# Fitting an antibody to a charged sheet and an aromatic patch

A protein surface that mixes charged and greasy side chains asks two things of a binder. Charges need partners to make up for the water they lose on burial, while nonpolar patches need a close fit. This site posed both problems, with strands rich in arginine and aspartate alongside exposed tryptophans.

The target was a putative anti-sigma regulatory factor, a serine/threonine protein kinase from Catenulispora, possibly just one domain of it.

Target sequence: MTQSVEAAPRHSRIRTQRGPSAVLTVPARKDYVVIIRSAVAQLAACAGFTTREISDLRLAVNEACALLVTGQQSTGVIECRADVGAALNDAPGDVLRVTLAAPTGAFDTPDTDGLGWTMMTALVDAVAWAQDGVTARVDLKVRRGVRTG

The binder was an antibody Fv, made of VH and VL domains.

Starting design: VH: DVQLQESGPSLVKPSQTLSLTCSVTGDSISLDSWSWIRKFPGNRLEYMGYVYYTGDIYYNPSLKSRISITRDTSKNQYYLDLNSVTTEDTATYYCANLTDGYWGQGTLVTVSA VL: DIVLTQSPATLSVTPGNSVSLSCRASQSVGSLLHWYQQKSHESPRLLIKFASLRESGIPSRFSGSGSGTDFTLSINSVETEDFGMYFCQQGLKLPYTFGGGTKLEIK

Co-folded model of the target and the binder:
């Protein structure tokens, strides 16, 4: 136990940058969703998320993209931004946020009664939706190591 | 153990700027979306706007020319400025994270000559 | 803006009885409807998210139902600690909007 660094002197580290991030834009079509899923999964893996957390996140991203693709004409895009949060209170970077945005058009109310919405809310730690006159957006949040089972 | 705490003056004169600070502990404002909401006498709630973790801002159109929301991620604080206030801006002001359902205790701001 | 209309404005109930509170939206919000409780001099407390998902730590006597435009918050066997104001909030379109509230009071 004395070899542990629990109470040992720590290097004074100033966190001056956010954790890893990625931004990409793809056509709002089912064929291109795999690119978003792959990029987000790789970022999560590099940031030390577990295989289960990554698998759940991929499924949630798939469902979030499906919501944004539904009702879109084939000319739209999805912008994906994925960010790992800087640690507070000396915890390692432990929150991954994925933002998926599409231009608004005639977006209907999302199918939040469907199995896909239920899956998203069960697979990640938080889901948020926002829609204004320009953009529809889905936010997903996964806390590393918080979920058990 | 996320806590939000509003601070600022409780009395502001008409035509001045109302300025409030939200101090956040237990979570980082560099992640998530952070909102201002106010409750008028008579219990009507109004969503005022947010600062998004990317730095992007939303303002309720009803306030758009008067409202400014900014943040300082190094202090883990975000701010509300409401310009040119009138007595109709008398309300209890809350900071909130609506994604996780955390609200501050609220601060009553009275606008009075 | 999406208007949320809550009814009744006031609901008087004897502890032990069950009640239902209504929230009606002026246009469909799917299931993006949330319920809050607010007691005097306290901040709002999130009870139900996405119409029916009870938040952690909320007693099982609270439940939510509905989708689209008509939503219900049910409280089975009301306890004395449940008295206060209840608000619905839509989370579909900005600006987010809140209902006018239902005051739950002792009969």
């Amino acid at each position: 136990m004395t070899q542990s660094v629990e109470a040992a002197p720590r290097h004074s580290r100033i966190r001056t940058q956010r954790g890893p991030s990625a931004v990409l834009t793809v056509p709002a079509r089912k064929d291109y969703v795999v690119i978003i899923r792959s990029a987000v999964a790789q970022l999560a893996a590099c940031a030390g998320f577990t295989t289960r957390e990554i698998s759940d996140l991929r499924l949630a991203v798939n469902e979030a993209c499906a919501l944004l693709v539904t009702g879109q004409q084939s000319t739209g895009v999805i912008e994906c931004r994925a960010d790992v949060g800087a640690a507070l209170n000396d915890a390692p970077g432990d929150v991954l946020r994925v933002t998926l945005a599409a231009p608004t058009g005639a977006f209907d109310t999302p199918d939040t009664d469907g199995l896909g919405w239920t899956m998203m809310t069960a697979l990640v730690d938080a889901v948020a939706w926002a829609q204004d006159g320009v953009t529809a957006r889905v936010d997903l949040k996964v806390r590393r190591g918080v979920r058990t089972g | 153990d996320v806590q939000l705490q509003e601070s600022g003056p409780s009395l502001v004169k008409p035509s001045q700027t109302l300025s409030l600070t939200c101090s956040v502990t237990g979570d980082s404002i560099s992640l998530d979306s952070w909102s201002w909401i106010r409750k008028f006498p008579g219990n009507r709630l109004e969503y005022m706007g947010y600062v998004y973790y990317t730095g992007d801002i939303y303002y309720n159109p009803s306030l758009k020319s008067r409202i400014s929301i900014t943040r300082d991620t190094s202090k883990n604080q975000y701010y509300l400025d409401l310009n040119s206030v009138t007595t109709e801006d008398t309300a209890t002001y809350y900071c909130a994270n609506l994604t996780d359902g955390y609200w501050g205790q609220g601060t009553l701001v009275t606008v009075s000559a | 803006d999406i208007v949320l209309t809550q009814s009744p404005a006031t609901l008087s109930v004897t502890p032990g009885n069950s009640v239902s509170l209504s929230c009606r939206a002026s246009q469909s919000v799917g299931s993006l409807l949330h319920w809050y409780q607010q007691k005097s001099h306290e901040s709002p407390r999130l009870l139900i998210k996405f119409a029916s998902l009870r938040e952690s730590g909320i007693p099982s006597r609270f439940s939510g139902s509905g989708s689209g435009t008509d939503f219900t918050l049910s409280i089975n066997s009301v306890e004395t600690e449940d008295f206060g104001m209840y608000f619905c909030q839509q989370g579909l379109k900005l600006p987010y909007t809140f209902g006018g509230g239902t005051k739950l009071e002792i009969k």

Numbering runs sequentially along each chain, without an antibody numbering scheme. Binder residues carry a VH or VL label, and unlabelled residues belong to the target. All structures and outcomes here were computed, so they are plausible forecasts that no experiment has checked. Each round was compared with the baseline, the best design up to that point.

## Round 1: VH Y53F and VL L92G

With VH Y53F and VL L92G, the modelled interaction got much weaker, and no reliable complex emerged. VH Tyr53 had hydrogen-bonded to Asp83 and Thr99, while VL Leu92 had rested against Thr109, Pro110 and Trp129. Phenylalanine lacks the hydroxyl, and glycine trades a side chain for flexibility, so either swap could have contributed.

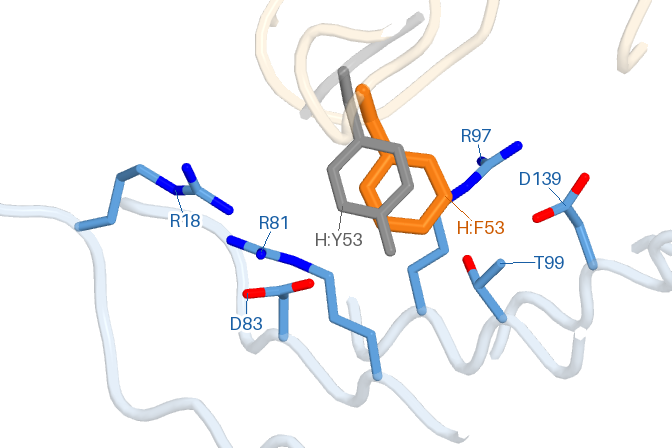
VH Y53F overlaid on the earlier pose near Asp83, Arg97 and Thr99, with the old side chain gray, the new one orange and target residues blue. Dashes in these pictures mark polar contacts in a single prediction; the text goes by what most predictions agree on, which may be fewer bonds.

## Round 2: VH S28Q

VH S28Q left the score essentially level. The serine had sat against Leu88, whereas glutamine only grazed Ala86 and Leu88. VH Asp27 took up the Leu88 contact, and VL Ser28 lost a backbone hydrogen bond to Thr109. The longer polar side chain apparently found nothing useful, and the baseline stayed.

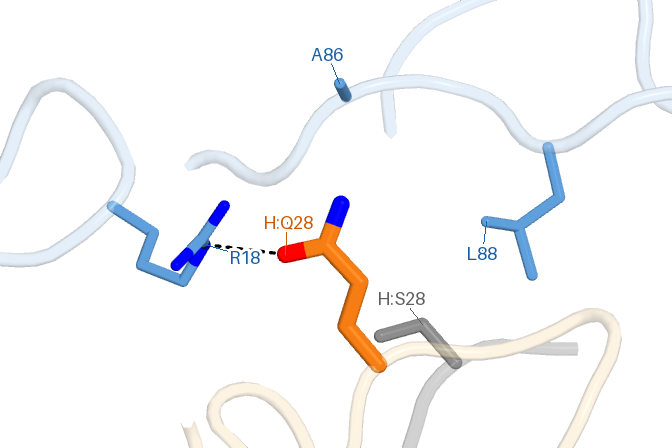
VH S28Q beside Ala86 and Leu88.

## Round 3: VL L32F

The VL L32F variant was inferior by the score and was dropped. Phenylalanine touched the same residues as leucine: Thr112, Trp117 and Trp129. However, the binder shifted, and VH Thr54 lost contact with Arg81. The larger, rigid ring may have fitted between the tryptophans only by displacing the rest of the Fv.

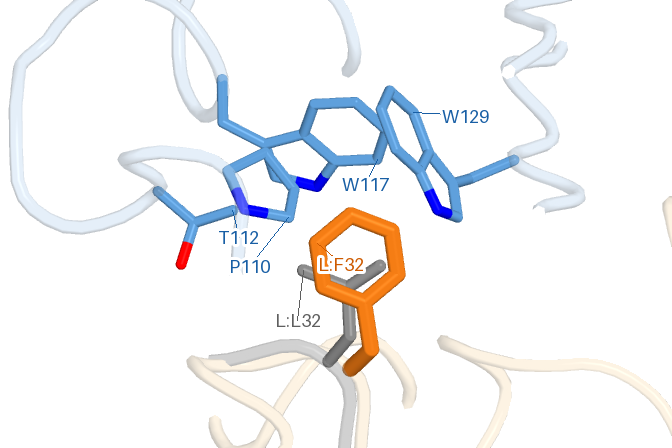
VL L32F among Thr112, Trp117 and Trp129.

## Round 4: VH D27E and VL G91N

Combining VH D27E with VL G91N gave a design expected to be a far weaker binder. VH Asp27 had only brushed Leu88 and Arg143, and VL Gly91 had skimmed Trp129. Such faint contacts did not explain why the variant could not be placed with confidence. Asparagine may have crowded the loop, but neither swap was isolated or kept.

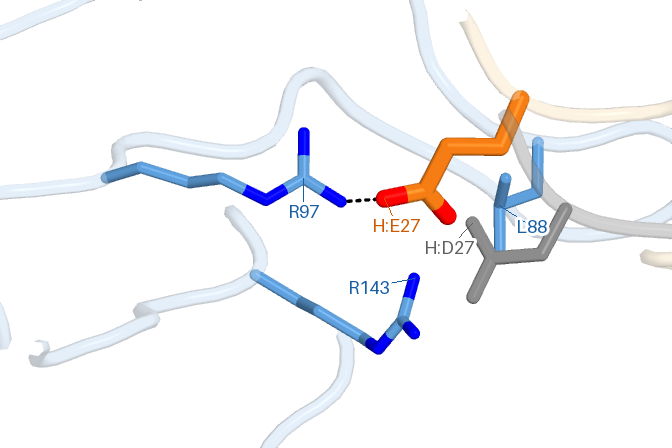
VH D27E near Leu88 and Arg143.

## Round 5: VH Y52L and VL Y96N

VH Y52L with VL Y96N was far inferior by the score. VH Tyr52 had lain across Thr99, Arg137 and Asp139, hydrogen-bonding to each, and VL Tyr96 had bonded to the Trp129 backbone. The shorter replacements yielded no dependable pose, perhaps because neither offered a ring's reach or flat face.

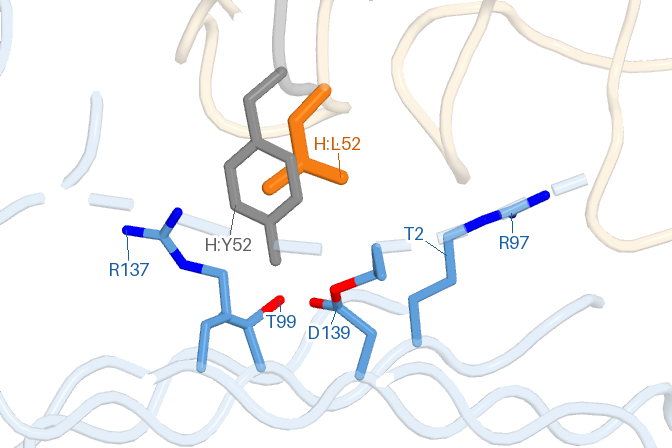
VH Y52L facing Thr99, Arg137 and Asp139.

## Round 6: VL L92F and VL K93D

After VL L92F and VL K93D, the modelled interaction weakened sharply. VL Leu92 had made backbone hydrogen bonds with Trp129 and Gln131, and VL Lys93 had leaned on Gln131. The new arrangement was too uncertain to read. A rigid ring, or a negative charge near Asp132, might have disturbed that pairing.

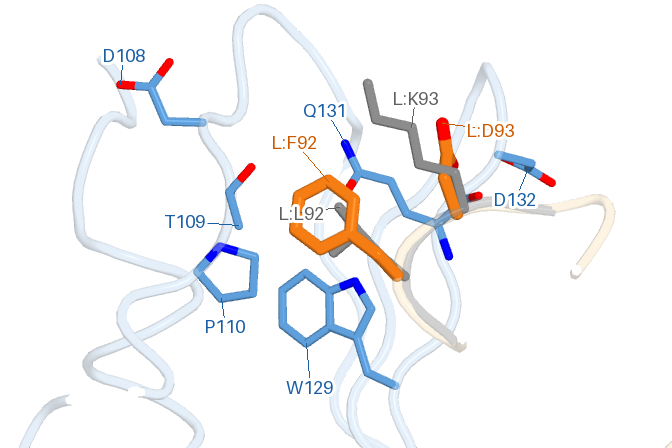
VL L92F and VL K93D overlaid on the earlier pose near Pro110, Trp129, Gln131 and Asp132.

## Round 7: VH T54K and VL V29F

Next came VH T54K and VL V29F, together expected to make a much weaker binder. VH Thr54 had touched Arg81, while VL Val29 had hardly reached Thr109. No trustworthy pose resulted. Lysine could have been repelled by Arg18 and Arg81, or phenylalanine could have distorted its own loop. The starting design remained the baseline.

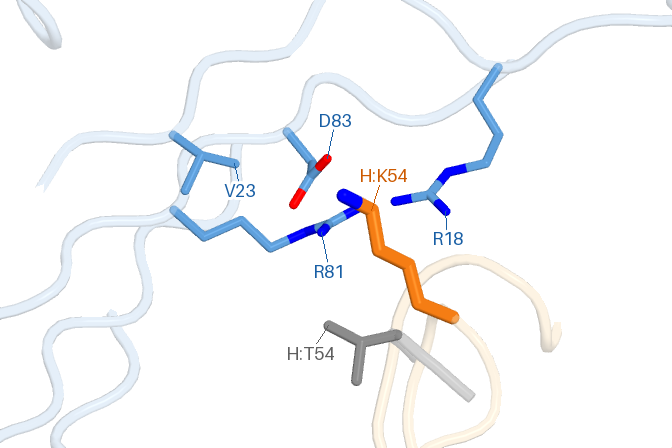
VH T54K overlaid on the earlier pose near Arg18, Arg81 and Asp83.

## Round 8: VH T99W and VL K93Q

VH T99W and VL K93Q proved superior by the score and entered the baseline. VH Thr99 had only grazed Ala126 and Ala128, whereas tryptophan spread over Arg97, Ala128 and Asp139. VL Gln93 loosened its contact with Gln131. VL Leu92 settled against that residue but lost its Thr109 contact and its hydrogen bond to Trp129. The tryptophan's coverage was one possible benefit, though the glutamine could equally have mattered.

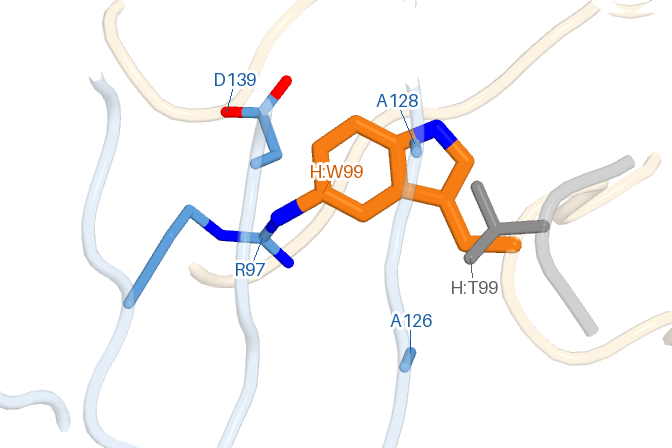
VH T99W beside Arg97, Ala128 and Asp139.

## Round 9: VH D27Y and VH Y52K

The modelled interaction became far weaker with VH D27Y and VH Y52K, leaving no credible complex. In this baseline, VH Asp27 formed a salt bridge with Arg143, which tyrosine could not reproduce. Lysine replaced the ring lying over Thr99, Arg137 and Asp139 with a flexible positive chain, plausibly a poor neighbour for the arginine.

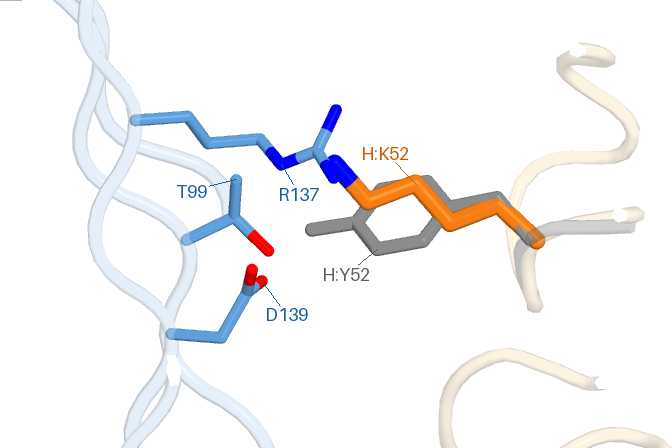
VH Y52K overlaid on the earlier pose near Thr99, Arg137 and Asp139.

## Round 10: VH D27H and VH Y53H

Introducing VH D27H and VH Y53H made little difference to the score, and neither was kept. VH His27 gave up the Arg143 salt bridge. VH His53 retained a hydrogen bond to Thr99 but lost the tyrosine's contacts with Asp83 and Arg97. Those interactions therefore looked dispensable in this setting.

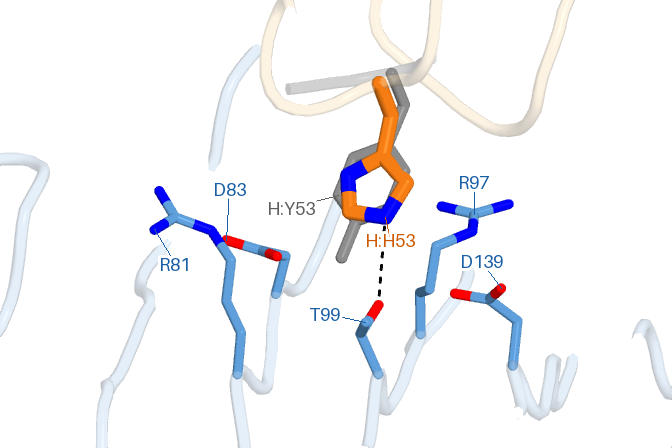
VH Y53H near Asp83, Arg97 and Thr99.

## Round 11: VH Y52F

On its own, VH Y52F made the modelled interaction stronger and joined the baseline. The pose adjusted, and the ring still covered Thr99, Arg137 and Asp139 without the tyrosine's hydrogen bonds. A buried hydroxyl must repay the cost of leaving water, and this one may not have. The ring seemed to be what counted, consistent with the setbacks involving leucine and lysine.

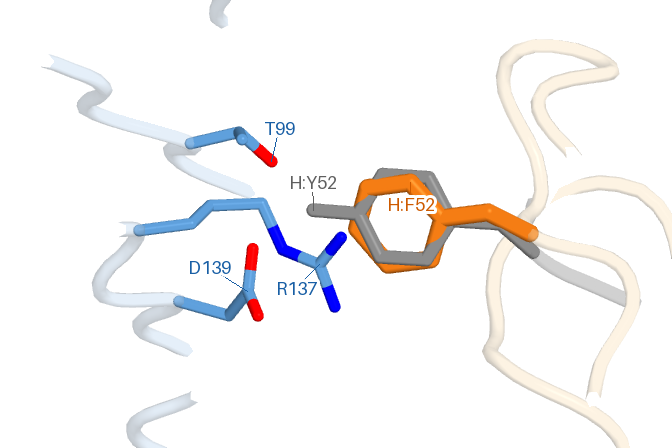
VH Y52F against Thr99, Arg137 and Asp139.

## Round 12: VL F50V and VL L92G

A design carrying VL F50V and VL L92G was expected to be a far weaker binder and was discarded. VL Phe50 had nestled against Trp117, Thr121 and Val127, and VL Leu92 against Pro110, Trp129 and Gln131. Shrinking both probably stripped away much of the nonpolar fit, and no convincing pose remained.

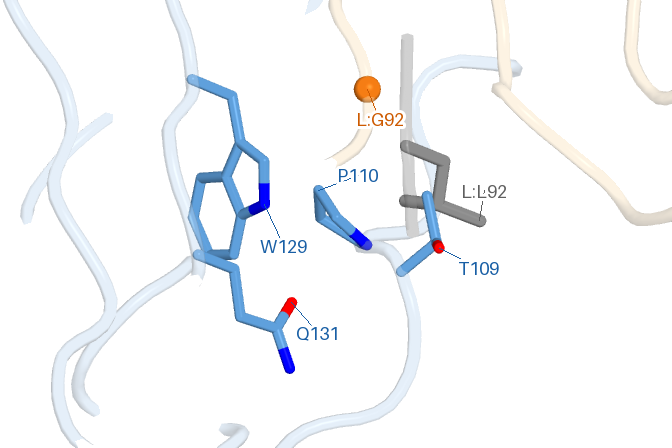
VL L92G near Pro110, Trp129 and Gln131.

## Round 13: VH S28G and VH Y53F

With VH S28G and VH Y53F, the score hardly moved, so the baseline held. VH Gly28 traded the Leu88 contact for a backbone hydrogen bond to Arg143. In a shifted pose, VH Phe53 lost its hydrogen bonds but lay against Arg97, Val98, Thr99 and Asp139, while VH Phe52 relinquished the last two. This tolerance cast suspicion on VL L92G in round 1, although the backgrounds differed.

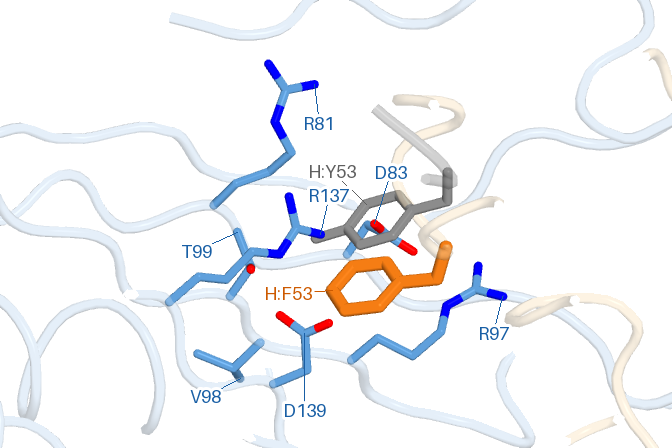
VH Y53F beside Arg97, Val98, Thr99 and Asp139.

## Round 14: VH Y50R and VL Y96F

Pairing VH Y50R with VL Y96F weakened the modelled interaction, and both were set aside. VH Tyr50 had hydrogen-bonded to Arg137, and VL Tyr96 to the Trp129 backbone. Both bonds vanished as the binder moved, leaving the arginine skimming Ala130 and the phenylalanine resting on it. Either lost bond could have mattered, as could repulsion from Arg137.

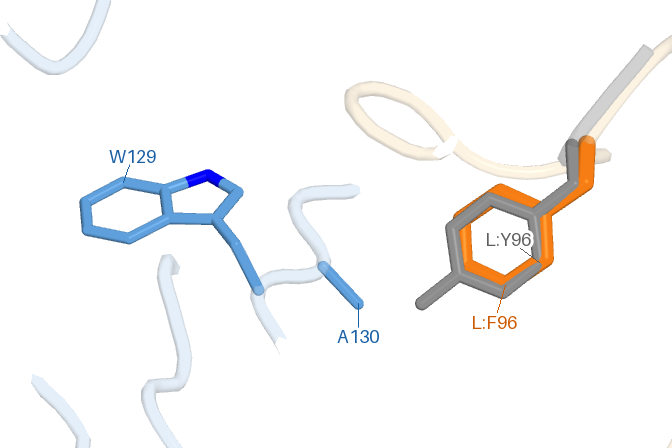
VL Y96F near Trp129 and Ala130.

## Round 15: VH T54E and VH W99T

VH T54E and the reversion VH W99T gave a design expected to be a stronger binder, which became the baseline. VH Glu54 left Arg81 and only brushed Met1, while the restored VH Thr99 lightly touched Ala126, Val127 and Ala128. The pose shifted, bringing VH Tyr53 onto Arg81. These contacts did not explain the gain, though glutamate may have suited the nearby arginines. The tryptophan was evidently not essential.

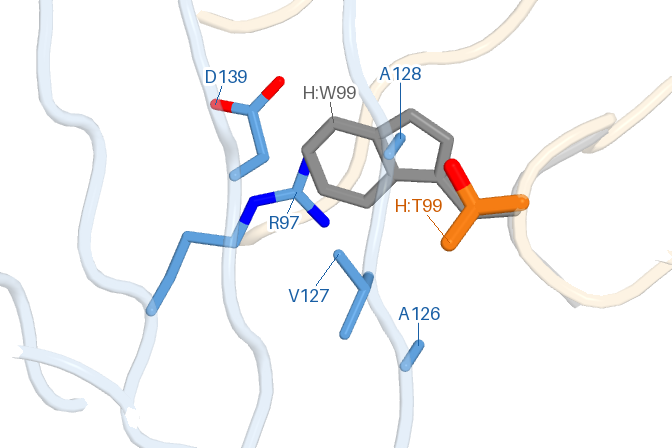
VH W99T near Ala126, Val127 and Ala128.

## Round 16: VL L53Q, VL G91S and VL L92R

Together, VL L53Q, VL G91S and VL L92R were superior by the score and were adopted. VL Gln53 turned a faint contact with Thr121 into a hydrogen bond, while VL Ser91 remained marginal at Trp129. VL Arg92 kept the Pro110 contact, regained a backbone hydrogen bond to Trp129 and bonded to Gln131. As the pose adjusted, VL Ser31 and VL Ser67 lost hydrogen bonds to Asp113. Arginine's greasy stem and polar tip may have suited this mixed surface, but no swap earned individual credit.

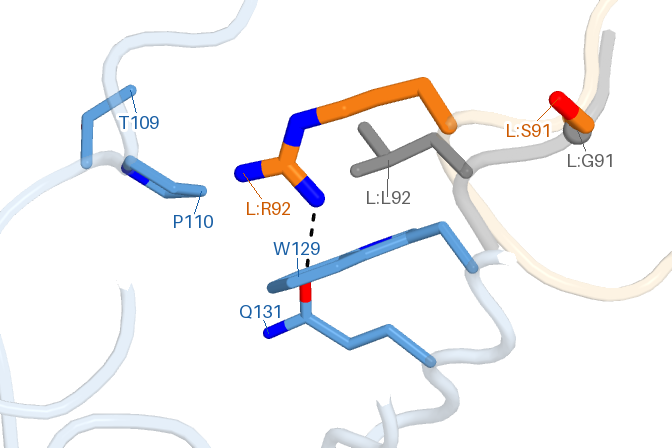
VL L92R and VL G91S near Pro110, Trp129 and Gln131.

## What this target wants

The round 16 design was the best overall, far superior to the start by the score, with a confidently predicted interface. It carried VH Y52F and T54E, plus VL L53Q, G91S, L92R and K93Q.

Final design: VH: DVQLQESGPSLVKPSQTLSLTCSVTGDSISLDSWSWIRKFPGNRLEYMGYVFYEGDIYYNPSLKSRISITRDTSKNQYYLDLNSVTTEDTATYYCANLTDGYWGQGTLVTVSA VL: DIVLTQSPATLSVTPGNSVSLSCRASQSVGSLLHWYQQKSHESPRLLIKFASQRESGIPSRFSGSGSGTDFTLSINSVETEDFGMYFCQQSRQLPYTFGGGTKLEIK

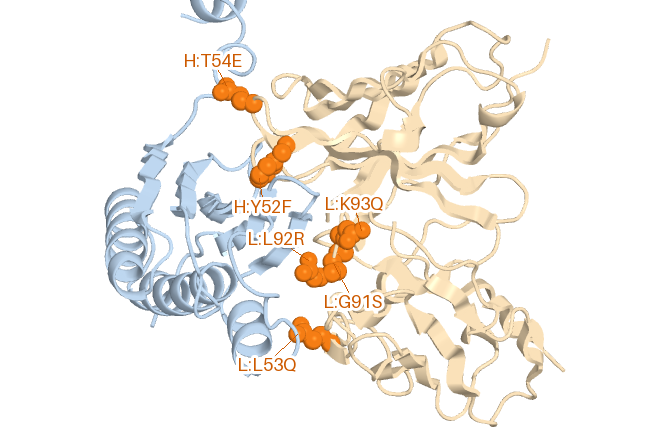
The final complex, with the target pale blue, the binder pale orange and side chains that differ from the start as orange spheres.

On the charged strands, the predictions favored a ring surrounded by acids. VH Phe52, the only gain traced to a single swap, covered Arg97, Arg137 and Asp139, while VH Leu31 lay over Val84, Gly85 and Val95. In the final model, salt bridges joined VH Asp32 to Arg97 and Lys141, VH Asp100 to Lys141, VH Asp56 to Arg137, VH Glu54 to Arg18 and VH Asp27 to Arg143. VH positions 28, 53 and 99 were more forgiving.

Around the tryptophans, the predictions favored well-fitted nonpolar side chains at VL Leu32 and VL Phe50, bordered by hydrogen bonding from VL Gln53 and VL Arg92. The best design also kept VL Leu94 paired with the Gln131 backbone, along with the hydroxyls of VH Tyr50 and VL Tyr96.

The predictions argued against a larger ring at VL position 32. Less certainly, since these swaps came in pairs, they disfavored glycine or phenylalanine at VL position 92, losing the ring at VH position 52 or VL position 50, and adding positive charges to VH opposite the target's arginines.